The target was Immunity protein 50 from Paenibacillus: MNKYKALISDFDQAKRNFGYLTSFNLSRGTEIEGFQVTLQITLAQSTFDYGEQLSITFTGVKDLEVGQLTGLICWLYLDITDISKDQLEDIRFKVVEYENDIFSLYCSQIAFEIIGQELM

The starting binder was a 118-residue nanobody: EVQLVESGGGLVQPGGSLTLSCAASGFTISYAIMAWYRQAPGKKRELVAAILPLDETYYMDSVKGRFTISRDNAKNSVYLQMNSLRAEDTAVYYCARILAFNAPIYSWGQGTLVTVSS

Computed backbone of the complex, before any changes:
Amino acid sequence: MNKYKALISDFDQAKRNFGYLTSFNLSRGTEIEGFQVTLQITLAQSTFDYGEQLSITFTGVKDLEVGQLTGLICWLYLDITDISKDQLEDIRFKVVEYENDIFSLYCSQIAFEIIGQELM
Amino acid sequence: EVQLVESGGGLVQPGGSLTLSCAASGFTISYAIMAWYRQAPGKKRELVAAILPLDETYYMDSVKGRFTISRDNAKNSVYLQMNSLRAEDTAVYYCARILAFNAPIYSWGQGTLVTVSS
């Protein structure tokens, strides 16, 4: 299995139990990162106890579109497509939140990990 | 419990080489962003190198071509190969887990001292 297919498969597995958007952090990197844009979000398992959360970081973000972030808390449904075969060297993934149109973007890399209560 | 344990620091002559190691426990580094920071006496801690999932790497300008960040997901470990060392590289080096560039460091270790002196 190539590493892009493995990443998406592992992401889908990790995402299954996390969906409630609890933070949305957009930032621009320094010159060390070539001033690229990063979106970091956290997803909780429930609305009343944020305990463990899934932290997801998209780097090299392009064409970010953002819907209504201040509405009712909702469960995000994310679809990640490997588009590296379209020969855009800086863009590897298309990411779409498709149930509530909370955001969509293109990015070069995806990092994710489960974080514990110490951040809450 | 998340822990990051650095090792491999020491005294080295200018032009020399060292390999720093960072053993991670309590989380899996495979899809995390891992980084090396350093802090020289009286200076602010600065990002030296970072490695993203799928092994994309970033370096501060002064270390490009001399330092190489890498990882071994099977050993849950991160490395910093430092070549052509200079006096200005003298610092305590910290392995770090970060959630985003420009974000507060999520976790870091106790550090390992690198001294470059003739």

The site combined a target strand surface, including T57, T59 and Q109 to I115, with helical patches around L7 and E33. Numbering is sequential along each chain and follows no antibody scheme. All structures and binding effects here are computed estimates that await experimental confirmation. Each variant was compared with the template, the best design so far, and its edits were kept only where stated.

The first variant carried E56D and A103G. Binder E56, in CDR2, hydrogen-bonded to target Q109, while A103 in CDR3 made no lasting contact. In silico, the pair raised affinity, and both edits entered the template. D56 kept the hydrogen bond and added a salt bridge to target R92. The shorter side chain probably placed its charge better, although G103 may have contributed.

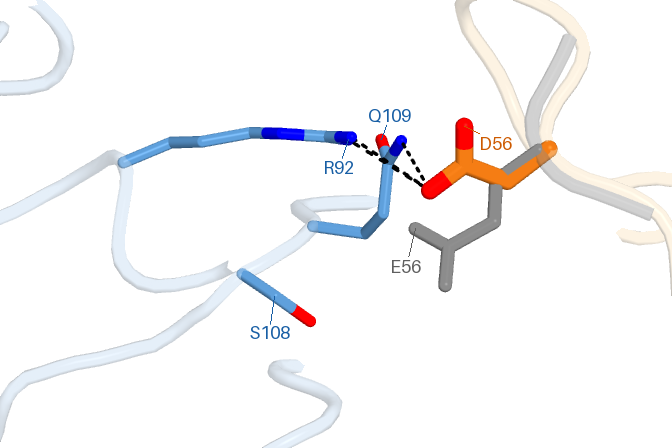
E56D is shown with the old side chain gray, the new one orange, and target R92, S108 and Q109 blue. Only one of the repeated predictions is pictured each time, with dashes for its possible hydrogen bonds; the description keeps to bonds found in a majority of the models.

I98F and Y106H followed in CDR3. I98 grazed target E113, while Y106 lay against target I115 and L119 and hydrogen-bonded to the G116 backbone. With these edits, the binder was predicted to bind far more loosely. No reliable complex emerged, so contacts could not explain the loss.

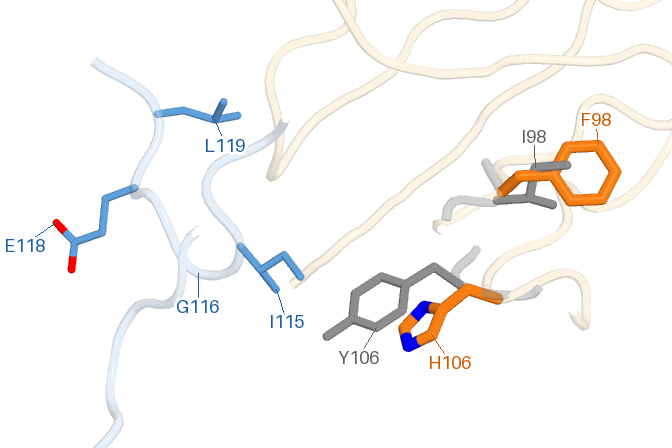
Y106H and I98F are shown with target I115, G116, E118 and L119.

F27P altered a CDR1 residue that brushed target E113, and P53A a CDR2 residue touching target Q109 and A111. Predicted binding was worse than the template's. A53 still met A111, but the backbone hydrogen bond to Q109 passed from binder position 53 to 54. Removing one proline and adding another may have reshaped the loops.

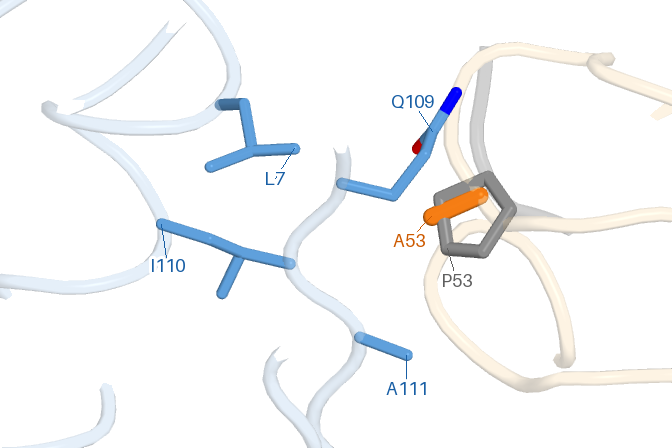
P53A is shown with target L7, Q109, I110 and A111.

Y58R and F101K replaced two aromatics with positive charges. Y58 in CDR2 touched target I32 and E33 and hydrogen-bonded to Q36, while F101 in CDR3 rested on target E33. Modelled engagement faded sharply. The binder could not be placed reliably, so an acidic neighbor was apparently not enough to make this pair fit.

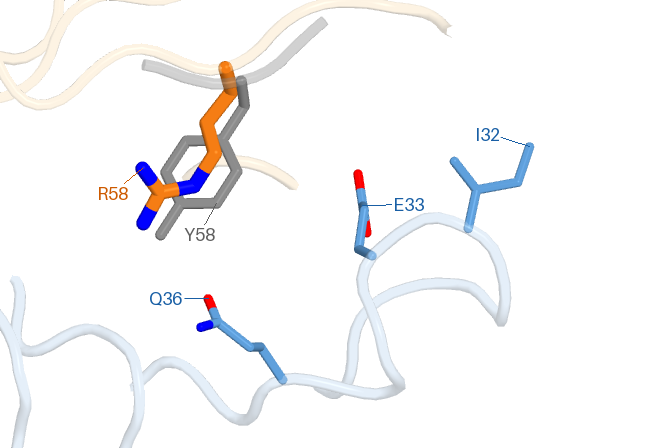
Y58R is shown with target I32, E33 and Q36.

Y31F came with Y58W, which enlarged the ring beside target I32. Binder Y31, in CDR1, contacted target L7, D10 and F112, hydrogen-bonding to D10 and pairing backbones with F112. Computed affinity fell steeply. No dependable structure resulted, leaving both the lost hydroxyl and the added bulk as possible causes.

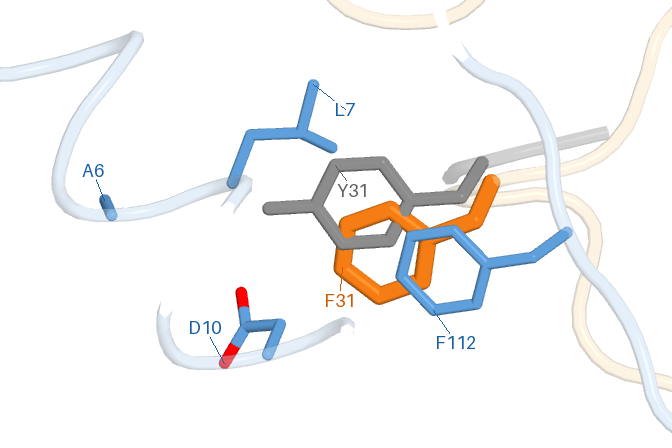
Y31F is shown with target A6, L7, D10 and F112.

Another variant combined I33R, L54T, Y58K and S107F. I33 in CDR1 sat on target T57 and A111, L54 in CDR2 on target K3, Y4 and L7, and Y58 by target I32; binder S107 had no stable partner. The binder was expected to hold far more loosely. Its placement was uncertain, but arginine may have crowded the space that isoleucine had filled.

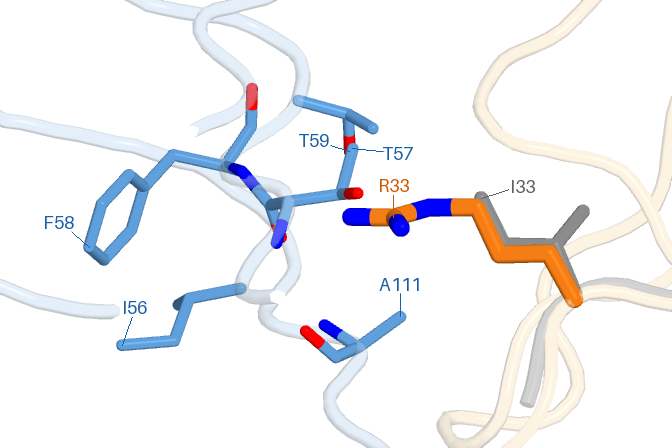
I33R is overlaid on the template's pose, near target T57, T59 and A111.

Y58F was joined by R97N, I105P and Y106K in CDR3. Y58 hydrogen-bonded to target Q36, R97 formed a salt bridge with target E113, Y106 lay on target I115, and binder I105 had no regular contact. Predicted binding was better than the template's, and all four edits were kept. F58 packed against target I32, E33 and Q36. N97 hydrogen-bonded to target E113, while K106 took over the salt bridge and still touched target I115. This exchange plausibly helped, though no edit was tested alone.

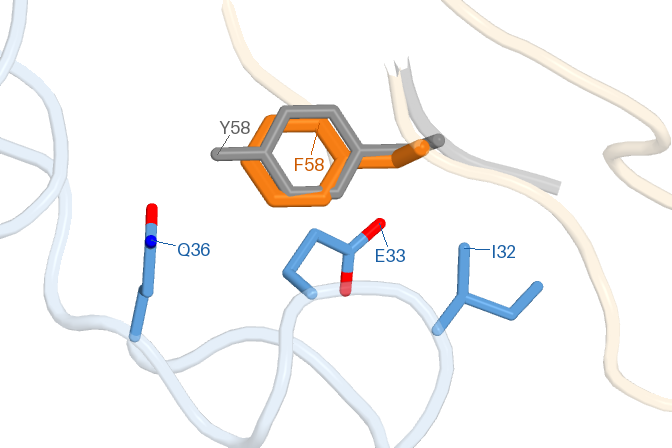
Y58F is shown with target I32, E33 and Q36.

L54R, F58T, L99E and F101K made four hydrophobic residues polar or charged. L54 faced the target's first helix, F58 and F101 met target E33, and L99 in CDR3 touched target Q40, S55 and E113. Modelled engagement weakened greatly. No convincing arrangement was found, perhaps because so much nonpolar packing was removed.

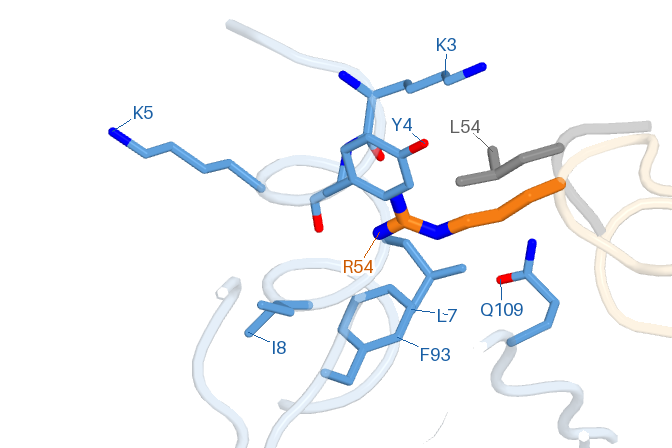
L54R is overlaid on the template's pose, near target K3, Y4, L7 and F93.

P53Y and L54W put large rings where P53 had met target Q109 and A111, and L54 target K3, Y4 and L7. In silico, affinity dropped sharply. The complex was unresolved, so crowding against the helix remained only a guess.

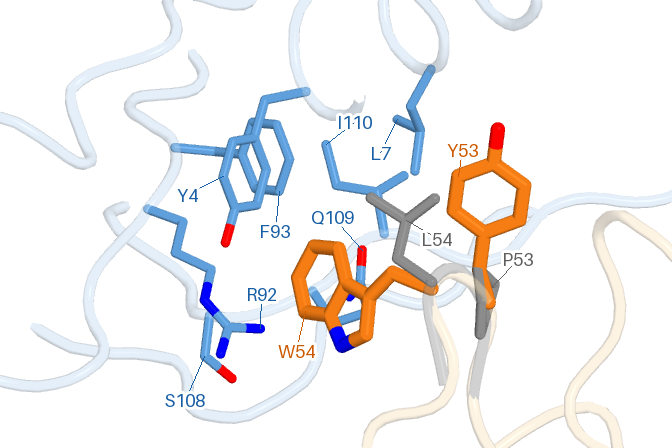
L54W and P53Y are overlaid on the template's pose, near target Y4, L7 and Q109.

L54W, facing that same helix, was then paired with F58Y, beside target I32, E33 and Q36. With both in place, the binder was predicted to bind much more loosely. W54 lost target Y4, while Y58 regained the hydrogen bond to target Q36 but lost I32. Since earlier templates had carried Y58, an oversized W54 seemed the likelier cause.

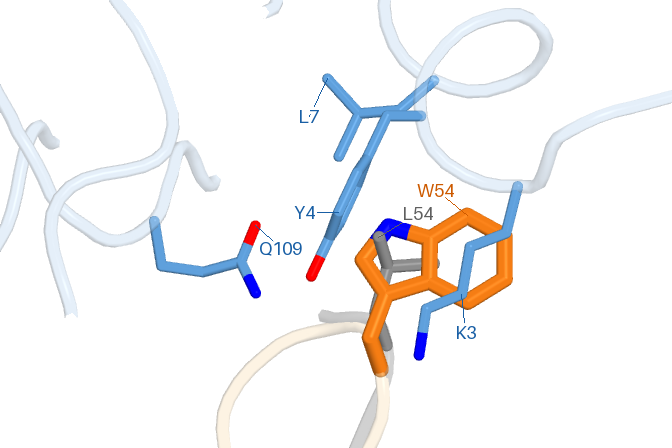
L54W is shown with target K3, Y4, L7 and Q109.

Y31I and Y59V replaced the tyrosine spanning target L7, D10 and F112, and a CDR2 tyrosine that skimmed target I32. Computed binding was far worse than the template's. I31 held on to target F112 but lost L7 and D10, and binder V59 made no lasting contact. Position 31 probably needed tyrosine's reach and hydroxyl.

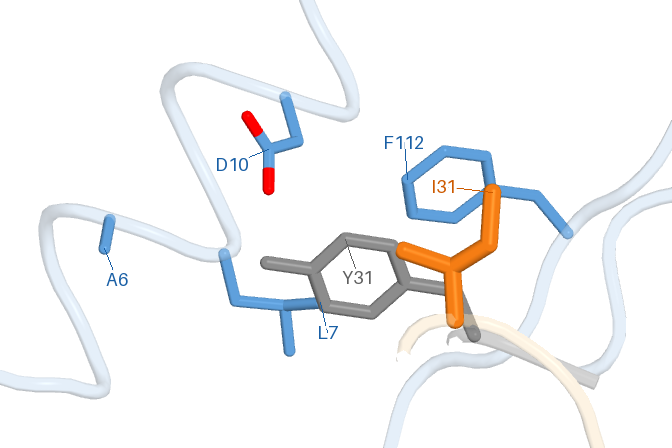
Y31I is shown with target A6, L7, D10 and F112.

F58K and K106Y came next. F58 had covered target I32, E33 and Q36, and K106 had met target E113 and I115. Modelled engagement strengthened, and this variant became the template. K58 only brushed the target, while Y106 lay on target I115 and recovered the hydrogen bond to the G116 backbone. The restored tyrosine may have outweighed the lost salt bridge and packing.

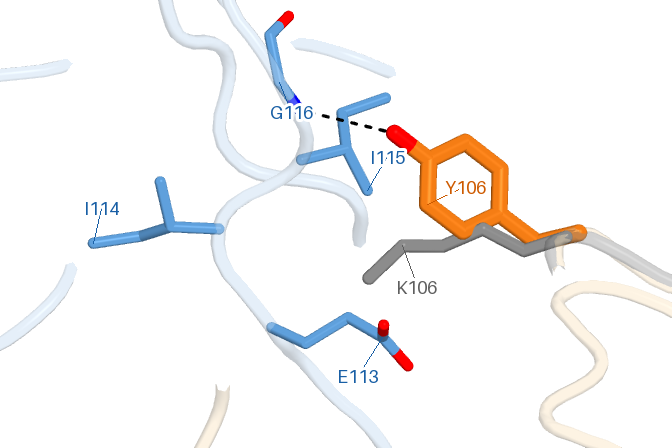
K106Y is shown with target E113, I114, I115 and G116.

D56Q, K58M, Y59F and L99R were made together. D56 paired with target R92, K58 and Y59 grazed target I32, and L99 nestled among target Q40, S55, E113 and I115. In silico, the edits lowered affinity greatly. Q56 lost the salt bridge and R99 lost target E113 and I115, which probably cost more than M58 gained against target I32 and E33.

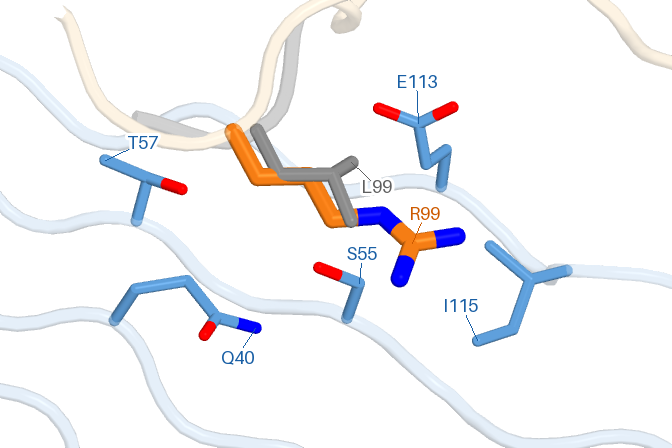
L99R is shown with target Q40, S55, T57, E113 and I115.

L52H and F101H changed a CDR2 leucine on target T59 and Q109, and the ring on target E33. The resulting binder was expected to bind far more loosely. Both histidines kept those partners and added hydrogen bonds, although binder P53 lost its hold on target Q109. Burying polar rings may have cost more than the new bonds repaid.

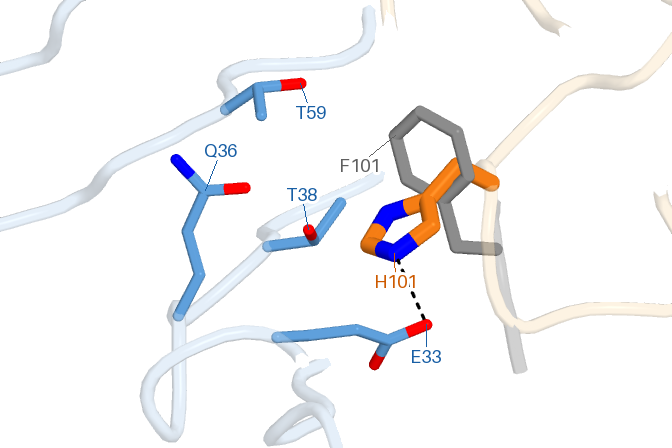
F101H is shown with target E33, Q36, T38 and T59.

I33T and K58L altered the isoleucine on target T57 and A111, and the lysine near target I32 and Q36. Predicted binding was worse than the template's. L58 picked up target E33, but T33 lost target T57 and scarcely reached A111, suggesting that threonine was too small or polar there.

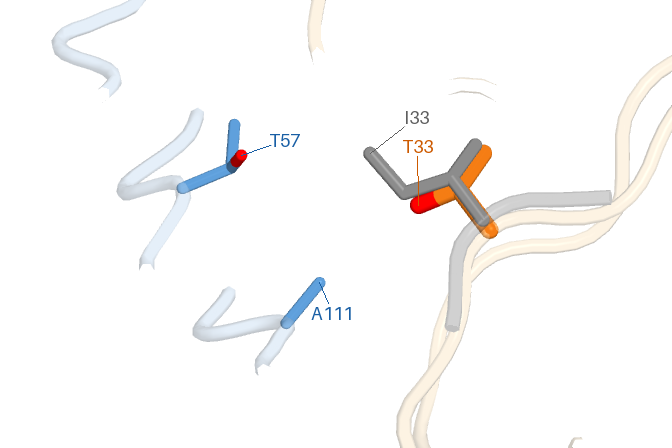
I33T is shown with target T57 and A111.

N97R and A100N were tried in CDR3, where N97 hydrogen-bonded to target E113 and binder A100 had no stable contact. Modelled engagement remained about steady, and the template was retained. R97 restored the salt bridge and bonded to the target I114 backbone, while N100 brushed target T38 and Q40. The contacts did not explain the lack of gain.

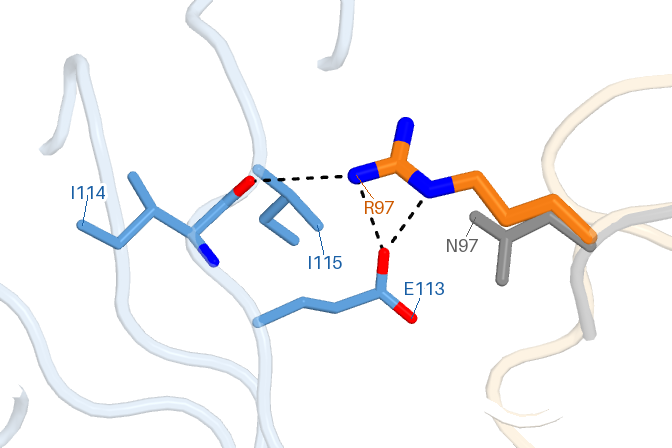
N97R is shown with target E113, I114 and I115.

I33V, L52T, I98K and F101W altered residues touching, respectively, target T57 and A111, T59 and Q109, E113 (lightly), and E33. Computed affinity fell steeply. Without a trustworthy structure, the effects of trimming two side chains, adding a charge and enlarging a ring could not be separated.

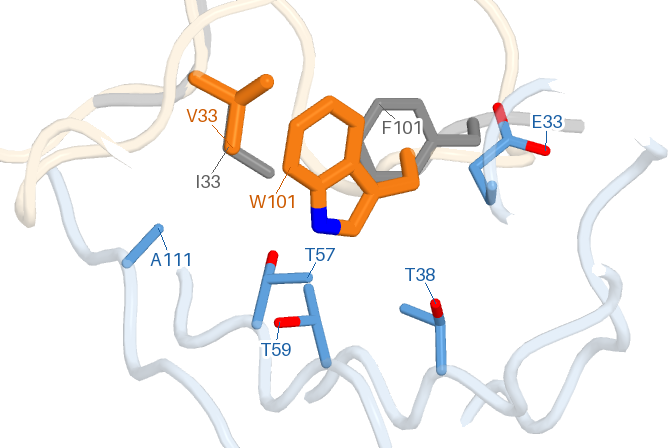
F101W and I33V are overlaid on the template's pose, near target E33, T57 and A111.

The best design overall was the template established by F58K and K106Y: EVQLVESGGGLVQPGGSLTLSCAASGFTISYAIMAWYRQAPGKKRELVAAILPLDDTKYMDSVKGRFTISRDNAKNSVYLQMNSLRAEDTAVYYCANILAFNGPPYSWGQGTLVTVSS

It differed from the start by E56D, Y58K, R97N, A103G and I105P, and its predicted binding was far better.

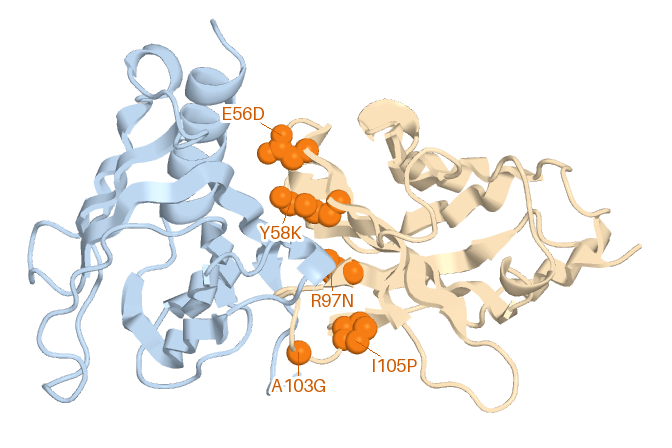
The final complex is shown with the target pale blue, the binder pale orange, and side chains differing from the start as orange spheres.

The predictions favored closely fitted hydrophobic side chains: I33 on target T57 and A111, L52 and P53 around target Q109, L54 against the target's first helix, L99 across its strands, and F101 on target E33. Around these they favored Y31 reaching target D10, a short acid at position 56 for target R92, asparagine or arginine at 97 for target E113, and Y106 on target I115 and G116. Binder position 58 did not require a ring. Because edits always came in groups, each preference remained an inference. The changes to avoid were those that shrank, enlarged or added polarity to the hydrophobic contacts, or removed Y31, even when they offered new hydrogen bonds.